The starting design is a nanobody (VHH) of 120 residues, modelled against acyl carrier protein.

Target sequence: MNRAQARAAVHLLIRHWLDEPVDFDDQNGLSELGLDRDDIEALLWRLEDRFDLGVLPREEQRALGQLERVDDLVQWLLEKARQNQD

Starting design: QVQLVESGGGMVQPGGSLRLSCAASGFTFSKYYMSWVRRAPGKGPEWVSVITDKLGLTSYADSVEGRFTISRDNAKNTLYLQMNSLKPEDTALYYCARVELIDFRLELYWGQGTQVTVSS

Predicted starting complex, target first:
């Protein structure tokens, strides 16, 4: 998975989650877009399932405490996808 | 019917430039993320670039960042890829692709592709 693909996955998933489709950039805050903690947890779970990431519960809870912006989610997905390739 | 027709490919020397175009029809172009994907000989598909629908935000594979520029003209239903500083490793069949999320899966609708060959 490269950065272009990861970004597309994150952006389209967030747009699907929101009631109104809005375009946004990587610097937008997740809570600023209207995503609460339960929303973000659900988004992580869907990315984990879609890409078979194998994320441990502790790792997921740590990520929930650190994810603030769209770009954080993109970088998280890239990191987890790279860890899963081998 | 959804149609994506790529053009602008050809043979070019290393360091040269090409501009690819993709004419879209049969769907509301301005409501979709669009992508360029390339397939080099003996390799699987590589997502080269993605552009969002409204703000036109762009993302690139590391291998092309700084050299390639994706753009769109929603009034003309056309997607573009400006390729500069071309290298032999850029040789591939380049596809225009419509990006969508179906059942939480990224799905691509592909054009027929245009060949880019970078050789001395």
């Amino acid at each position: 998975m490269n950065r272009a693909q990861a970004r597309a996955a994150v952006h389209l998933l967030i747009r699907h989650w929101l009631d109104e489709p809005v375009d946004f950039d990587d610097q937008n805050g997740l809570s600023e877009l209207g995503l609460d903690r339960d929303d973000i947890e659900a988004l992580l779970w869907r990315l984990e399932d879609r890409f078979d990431l194998g994320v441990l519960p502790r790792e997921e809870q740590r990520a929930l405490g650190q994810l603030e912006r769209v770009d954080d989610l993109v970088q998280w997905l890239l990191e987890k996808a790279r860890q899963n390739q081998d | 019917q959804v149609q994506l027709v790529e053009s602008g490919g050809g043979m070019v020397q290393p360091g040269g430039s090409l501009r690819l175009s993709c004419a879209a029809s049969g769907f509301t172009f301005s409501k979709y993320y669009m992508s360029w994907v390339r397939r080099a000989p003996g390799k699987g598909p590589e997502w080269v670039s993605v552009i969002t629908d409204k703000l036109g935000l762009t993302s690139y594979a590391d291998s092309v960042e700084g050299r390639f520029t994706i753009s769109r003209d929603n009034a003309k239903n056309t997607l573009y890829l400006q390729m500069n500083s071309l290298k032999p490793e850029d040789t591939a069949l380049y596809y225009c692709a419509r990006v969508e999320l179906i059942d939480f899966r990224l799905e691509l609708y592909w054009g027929q592709g245009t060949q880019v060959t970078v050789s001395s």

Numbering is sequential along each chain and follows no antibody scheme. All structures and binding effects here are computed estimates that experiments would have to confirm.

The binder lies across the target's first helix, with Tyr33 of CDR1 against target His11 and Leu12. On one side, CDR2 reaches the target loop carrying Asp23 and Asp25, and binder Asp53 forms a salt bridge with target Arg15. On the other, CDR3 covers target Ala9, Leu12, Leu13 and His16 and extends to the helical Arg46 and Arg50. The binder's framework meets the target's N-terminal end. Each mutant is made from, and compared with, the best design so far, called the parent.

## Mutant 1: Lys31Asp/Thr52Ser/Arg105Lys

Binder Lys31 only grazes target Arg15, Thr52 hydrogen-bonds to target Asp23, and Arg105 rests against target Arg50. The mutant ranks better and becomes the parent. Each new residue keeps its predecessor's contact, so the contacts do not explain the predicted gain.

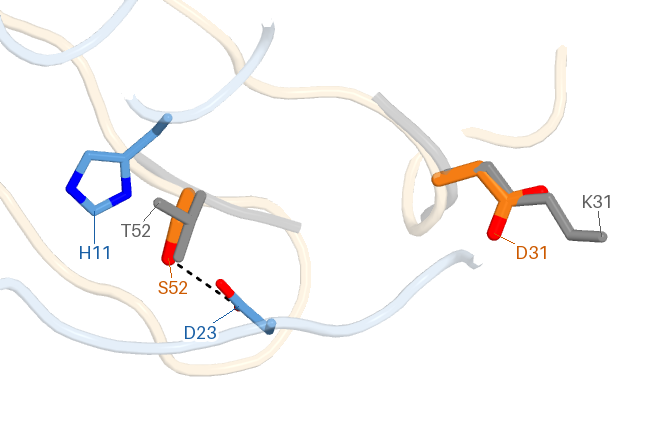
Thr52Ser and Lys31Asp with target His11 and Asp23, showing old side chains in gray, new ones in orange and target residues in blue. Each close-up shows one of several predicted models, with close polar atoms joined by dashes; the text follows the consensus of the predictions, so the two can differ.

## Mutant 2: Tyr33Phe

In the parent, Tyr33 hydrogen-bonds to target His11 and lies against target His11, Leu12 and Arg15. Removing its hydroxyl is predicted to be very damaging, and the binder can no longer be placed reliably. Since phenylalanine keeps the ring, the hydroxyl's hydrogen bonding probably helps anchor the interface.

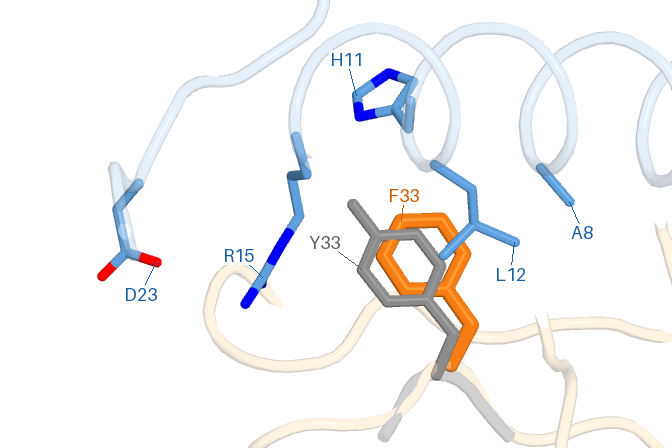
Tyr33Phe with target His11, Leu12 and Arg15.

## Mutant 3: Tyr33Trp/Ser59Ile/Leu106Trp

Binder Tyr33 bonds to target His11, Ser59 touches target Ala4 and Arg7, and Leu106 covers target Ala8, Ala9 and Leu12. The combination ranks far worse, with no dependable binding geometry. Three larger side chains may crowd the helix, although losing the tyrosine hydroxyl could be enough.

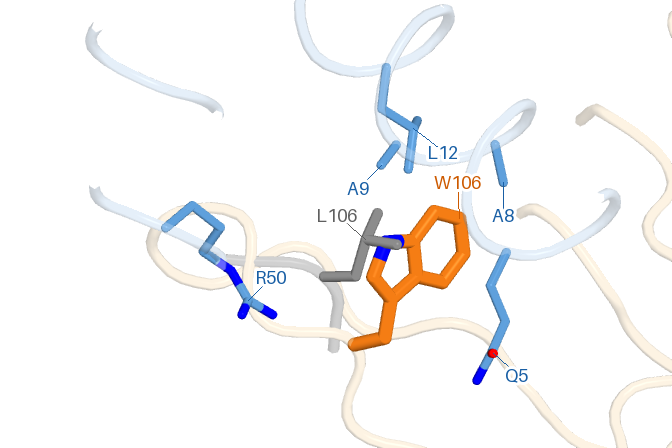
Leu106Trp with target Ala8, Ala9 and Leu12.

## Mutant 4: Leu55His/Thr58Gln/Leu101Gln

Binder Leu55 contacts target Asp23 and Phe24, with a backbone hydrogen bond to the aspartate. Thr58 brushes target Arg7, and Leu101 meets target Leu13 and His16. The predicted loss is large, and the binder's placement is uncertain. Making both leucines polar may weaken hydrophobic packing, but the individual effects cannot be separated.

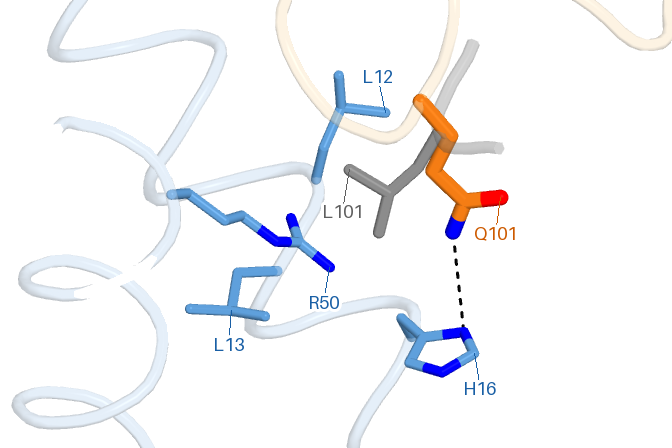
Leu101Gln with target Leu12, Leu13 and His16.

## Mutant 5: Asp53Asn/Ser59Tyr/Leu106Trp

Binder Asp53 pairs with target Arg15 while sitting near the like-charged target Asp23, and binder Ser59 and Leu106 lie on the first helix. This mutant ranks far worse and yields no trustworthy complex. Asparagine would remove the charge repulsion but also the salt bridge, and the two aromatic rings may not fit.

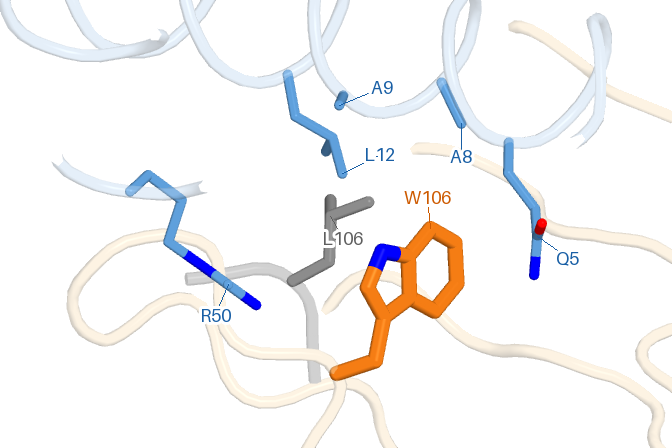
Leu106Trp with target Ala8, Ala9, Leu12 and Arg50.

## Mutant 6: Leu57Trp

Binder Leu57, in CDR2, touches only target Asp25. Tryptophan is predicted to be strongly advantageous, and this mutant becomes the parent.

The new ring lies against target Arg7, Ala8, His11 and Asp25 and hydrogen-bonds to that aspartate. Indole offers a broad face and an NH donor, which probably lets it tie the helix and the acidic loop to the binder together. Elsewhere, binder Tyr33 gains a hydrogen bond to target Arg15 and Ser59 gains one to the backbone of target Ala4, while Ser52 loses its bond to target Asp23.

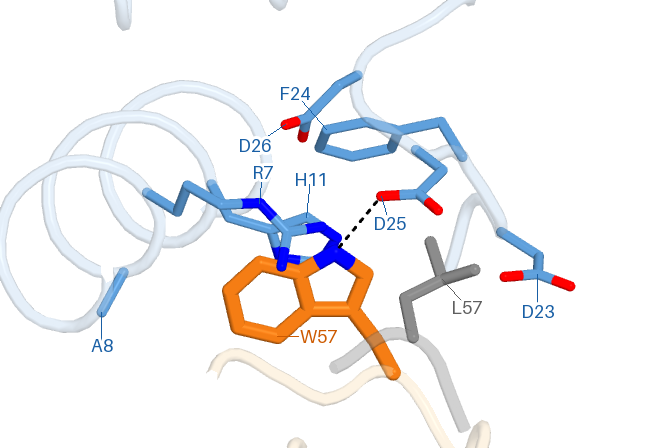
Leu57Trp with target Arg7, Ala8, His11 and Asp25.

## Mutant 7: Ser59Met/Lys105Glu

Binder Ser59 now bonds to the backbone of target Ala4 and touches target Arg7, while Lys105 rests on target Arg50. Replacing both brings a large predicted loss. Met59 touches target Arg7 and Ala8 without the hydrogen bond, and Glu105 makes no lasting contact. Binder Tyr33 also loses target His11, and Trp57 loses target Arg7, suggesting that the disturbance spreads.

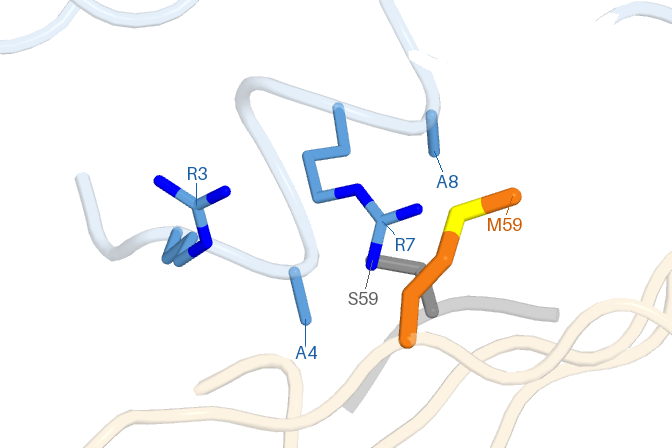
Ser59Met with target Ala4, Arg7 and Ala8.

## Mutant 8: Trp57Tyr

The parent's Trp57 spans target Arg7, Ala8, His11 and Asp25. With tyrosine, predicted affinity decreases sharply. Tyr57 still touches target His11 and Asp25 and forms hydrogen bonds to target Arg7 and Asp26. However, it no longer packs against target Arg7 and Ala8 or bonds to target Asp25, and binder Thr58 loses its backbone bond to target Arg7. The new hydrogen bonds apparently cannot replace the indole's fit.

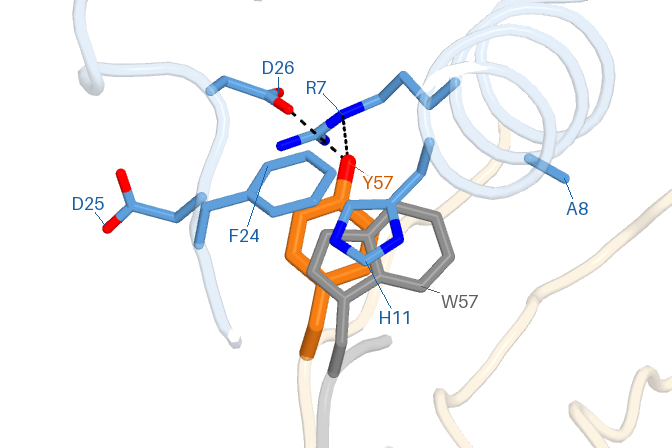
Trp57Tyr with target Arg7, His11, Asp25 and Asp26.

## Mutant 9: Leu55Tyr/Ser59Ile/Lys105Thr

Binder Leu55 sits against target Asp23, Ser59 bonds to target Ala4, and Lys105 touches target Arg50. The trio is predicted to be very damaging, leaving the binding mode unresolved. Isoleucine cannot supply serine's side-chain hydrogen bond, which is one possible cause.

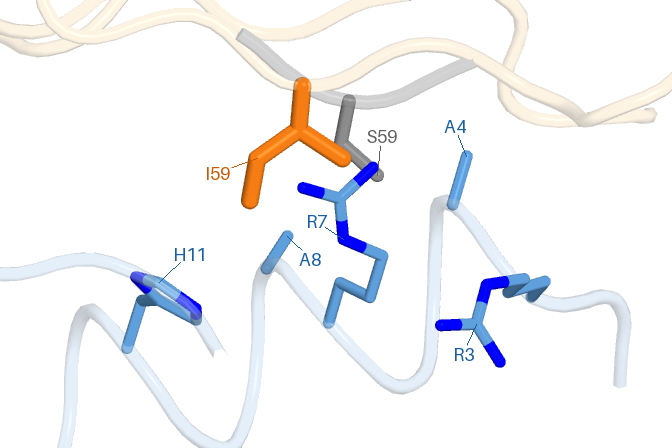
Ser59Ile with target Ala4, Arg7 and Ala8.

## Mutant 10: Leu55Arg/Trp57Leu

Binder Leu55 contacts target Asp23, and Trp57 bridges the target's helix and loop. The mutant ranks far worse and cannot be positioned with confidence. Giving up the indole probably costs much, but earlier designs with Leu57 have a defined interface, so Arg55 may add to the harm.

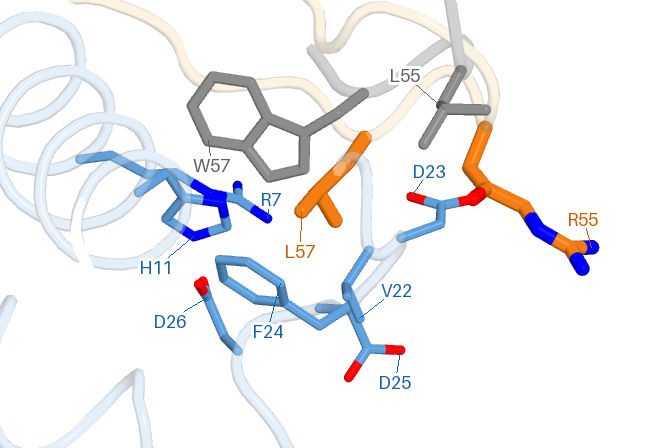
Trp57Leu and Leu55Arg with target Arg7, His11, Asp23 and Asp25.

## Mutant 11: Lys105Arg

Binder Lys105, which lies against target Arg50, returns to its starting identity. The substitution is predicted to be tolerated, ranking about level, and the parent is kept. Arg105 makes the same contact, and binder Phe104 adds a backbone hydrogen bond to target Arg50. Either long, basic side chain seems to serve.

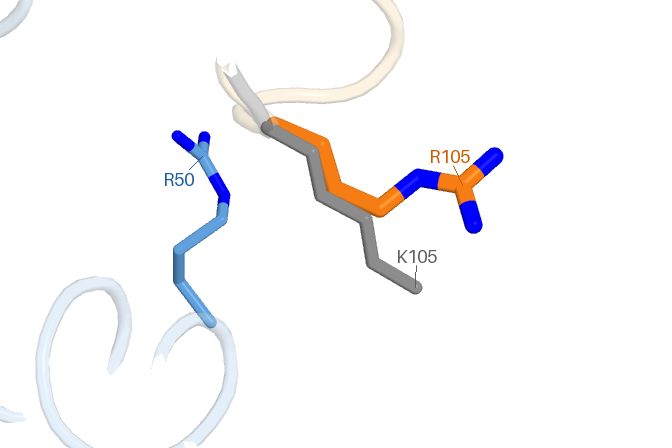
Lys105Arg with target Arg50.

## Mutant 12: Trp57Tyr/Phe104Asp/Leu106Met

Binder Trp57 bridges helix and loop, and Phe104 covers target Leu13, His16 and Arg46. Binder Leu106 touches target Ala9 and Leu12, with a backbone bond to target Arg50. The combination ranks worse.

Tyr57 behaves as in mutant 8. Asp104 forms a salt bridge with target Arg46 but leaves target Leu13 and His16, and Met106 adds contact with target Ala8. The predicted loss is smaller than for Trp57Tyr alone, so one or both CDR3 substitutions may partly compensate.

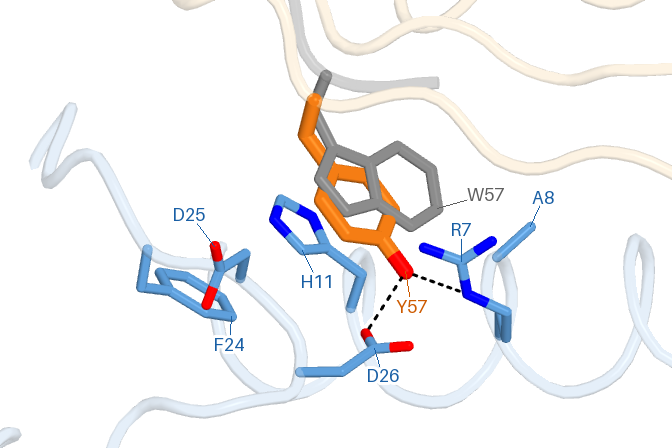
Trp57Tyr with target Arg7, Ala8, His11 and Asp25.

## Mutant 13: Phe104Tyr

The ring of binder Phe104 rests on target Leu13, His16 and Arg46. Adding a hydroxyl leaves predicted affinity about unchanged, and the parent stays. Tyr104 keeps target His16 and Arg46, loses target Leu13 and gains no hydrogen bond, so the hydroxyl appears to be accommodated without being used.

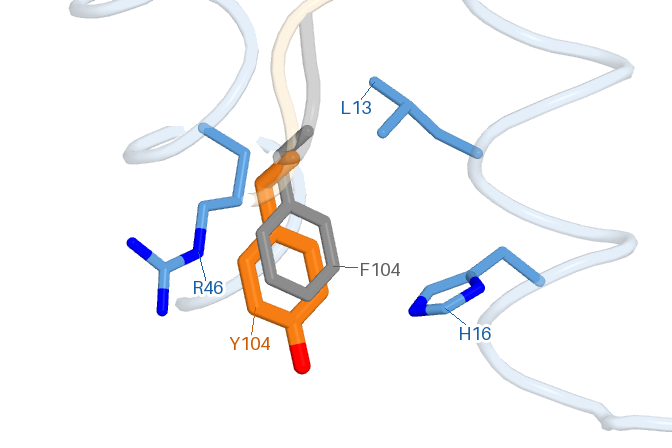
Phe104Tyr with target Leu13, His16 and Arg46.

## Mutant 14: Ser59Gln/Phe104Tyr/Lys105Val

Binder Ser59 bonds to target Ala4, Phe104 covers target Leu13, His16 and Arg46, and Lys105 meets target Arg50. A large predicted loss follows. Tyr104 and Val105 retain those contacts, whereas Gln59 touches target Arg3, Ala4 and Arg7 without the hydrogen bond. The bonds from binder Tyr33 to target His11 and from Trp57 to target Asp25 also disappear. Because Phe104Tyr alone is tolerated, suspicion falls on the other two substitutions.

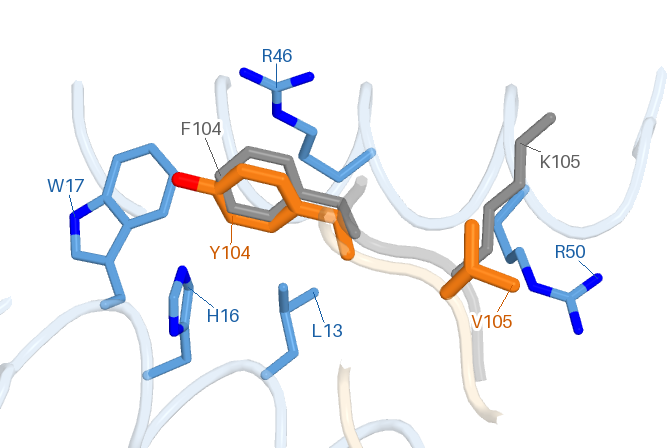
Phe104Tyr and Lys105Val with target Leu13, His16, Arg46 and Arg50.

## Mutant 15: Leu55Glu/Trp57Leu/Leu108Gly

Binder Leu55 touches target Asp23, Trp57 bonds to target Asp25 while covering the helix, and Leu108 has no consistent target contact. Predicted affinity decreases greatly, and no reliable arrangement emerges. Beyond the missing indole, glutamate may be repelled by the acidic loop, and glycine may loosen CDR3.

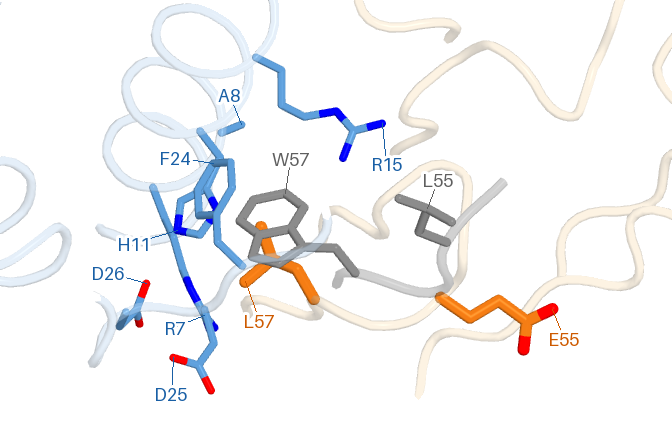
Trp57Leu and Leu55Glu with target Arg7, His11, Phe24 and Asp25.

## Mutant 16: Thr58Tyr/Phe104Ile/Leu106Asp

The backbone of binder Thr58 bonds to target Arg7, while binder Phe104 and Leu106 cover a patch that includes target Ala9, Leu12 and Leu13. This set ranks far worse, with an uncertain geometry. Burying aspartate against nonpolar side chains is a plausible cost, though it is not tested alone.

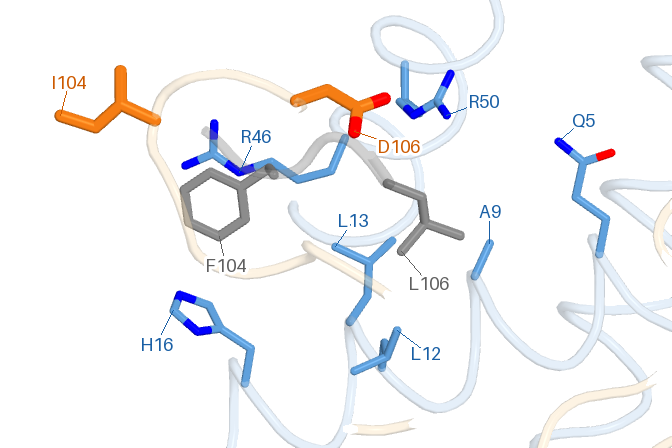
Phe104Ile and Leu106Asp, laid onto the parent's pose, with target Ala9, Leu12, Leu13 and Arg46.

## Mutant 17: Trp57Leu/Leu106Lys

Binder Trp57 links the target's helix and loop, and Leu106 lies on target Ala9 and Leu12. The pair is predicted to be severely damaging, and the complex cannot be modelled with confidence. The sequence differs from mutant 1 only by Lys106, suggesting that a charge on this nonpolar patch compounds the loss of tryptophan.

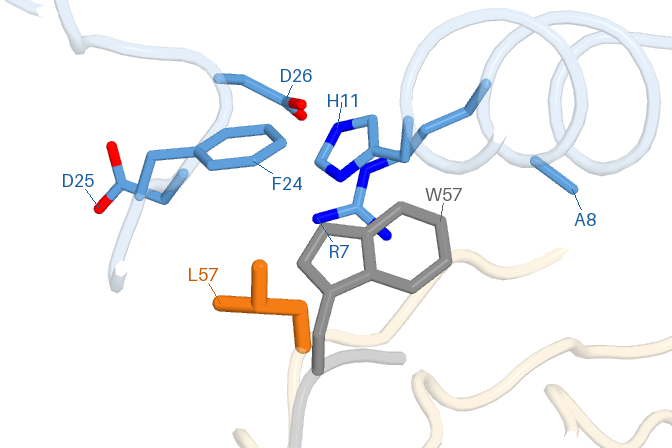
Trp57Leu with target Arg7, Ala8, His11 and Asp25.

## Mutant 18: Asp31Lys/Leu106Met

Binder Asp31 has no persistent target contact, while Leu106 touches target Ala9 and Leu12 and bonds through its backbone to target Arg50. Predicted affinity increases, and both substitutions are kept.

Lys31 also makes no steady contact. Met106 preserves leucine's interactions and reaches target Ala8 as well. Nearby, binder Leu101 gains target Leu12, and salt bridges form from binder Lys105 to target Asp49 and from binder Glu107 to target Arg50. Flexible, unbranched methionine may let CDR3 settle more closely, although its effect is not separated from the charge reversal at position 31.

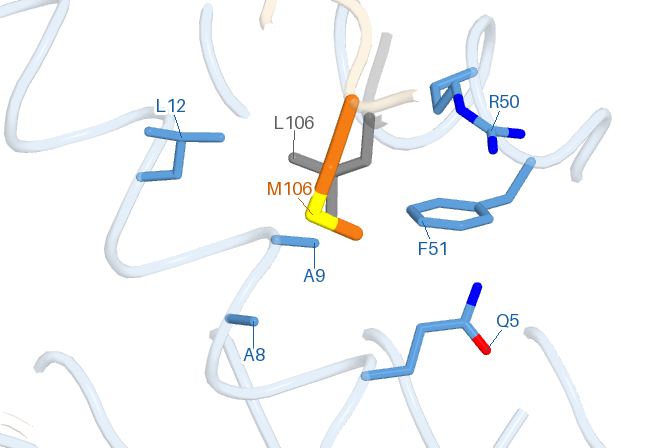
Leu106Met with target Ala8, Ala9, Leu12 and Arg50.

## What this target wants from a binder

Mutant 18 is the best design overall. It ranks far better than the start and has a confidently predicted interface. With position 31 back to lysine, its net substitutions are Thr52Ser/Leu57Trp/Arg105Lys/Leu106Met.

Final design: QVQLVESGGGMVQPGGSLRLSCAASGFTFSKYYMSWVRRAPGKGPEWVSVISDKLGWTSYADSVEGRFTISRDNAKNTLYLQMNSLKPEDTALYYCARVELIDFKMELYWGQGTQVTVSS

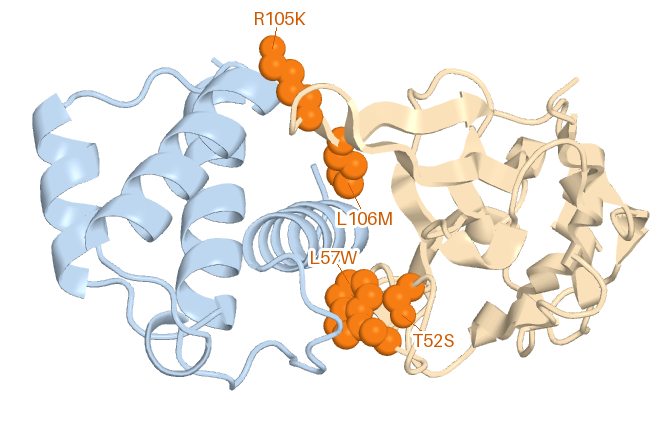
The whole final complex, with the target pale blue, the binder pale orange and the side chains that differ from the start as orange spheres.

The predictions favor two aromatic residues that both pack and hydrogen-bond along the target's first helix. Binder position 57 prefers tryptophan, spanning target Arg7, Ala8 and His11 and bonding to target Asp25. Binder position 33 prefers tyrosine, bonding to target His11 and Arg15. Single substitutions support both preferences, and even the conservative Trp57Tyr and Tyr33Phe bring large predicted losses.

In CDR3, the predictions favor a flexible hydrophobic side chain at 106 over target Ala8, Ala9 and Leu12, phenylalanine or tyrosine at 104, and lysine or arginine at 105 near target Asp49 and Arg50. They also favor keeping the binder's small, hydrogen-bonding Ser59, its Asp53 opposite target Arg15, and its leucines at 55 and 101. The evidence for those four residues and for position 106 comes from combined substitutions and is less certain. With that caveat, the changes to avoid are larger residues at 59, polar replacements for those leucines, and tryptophan or a charge at 106.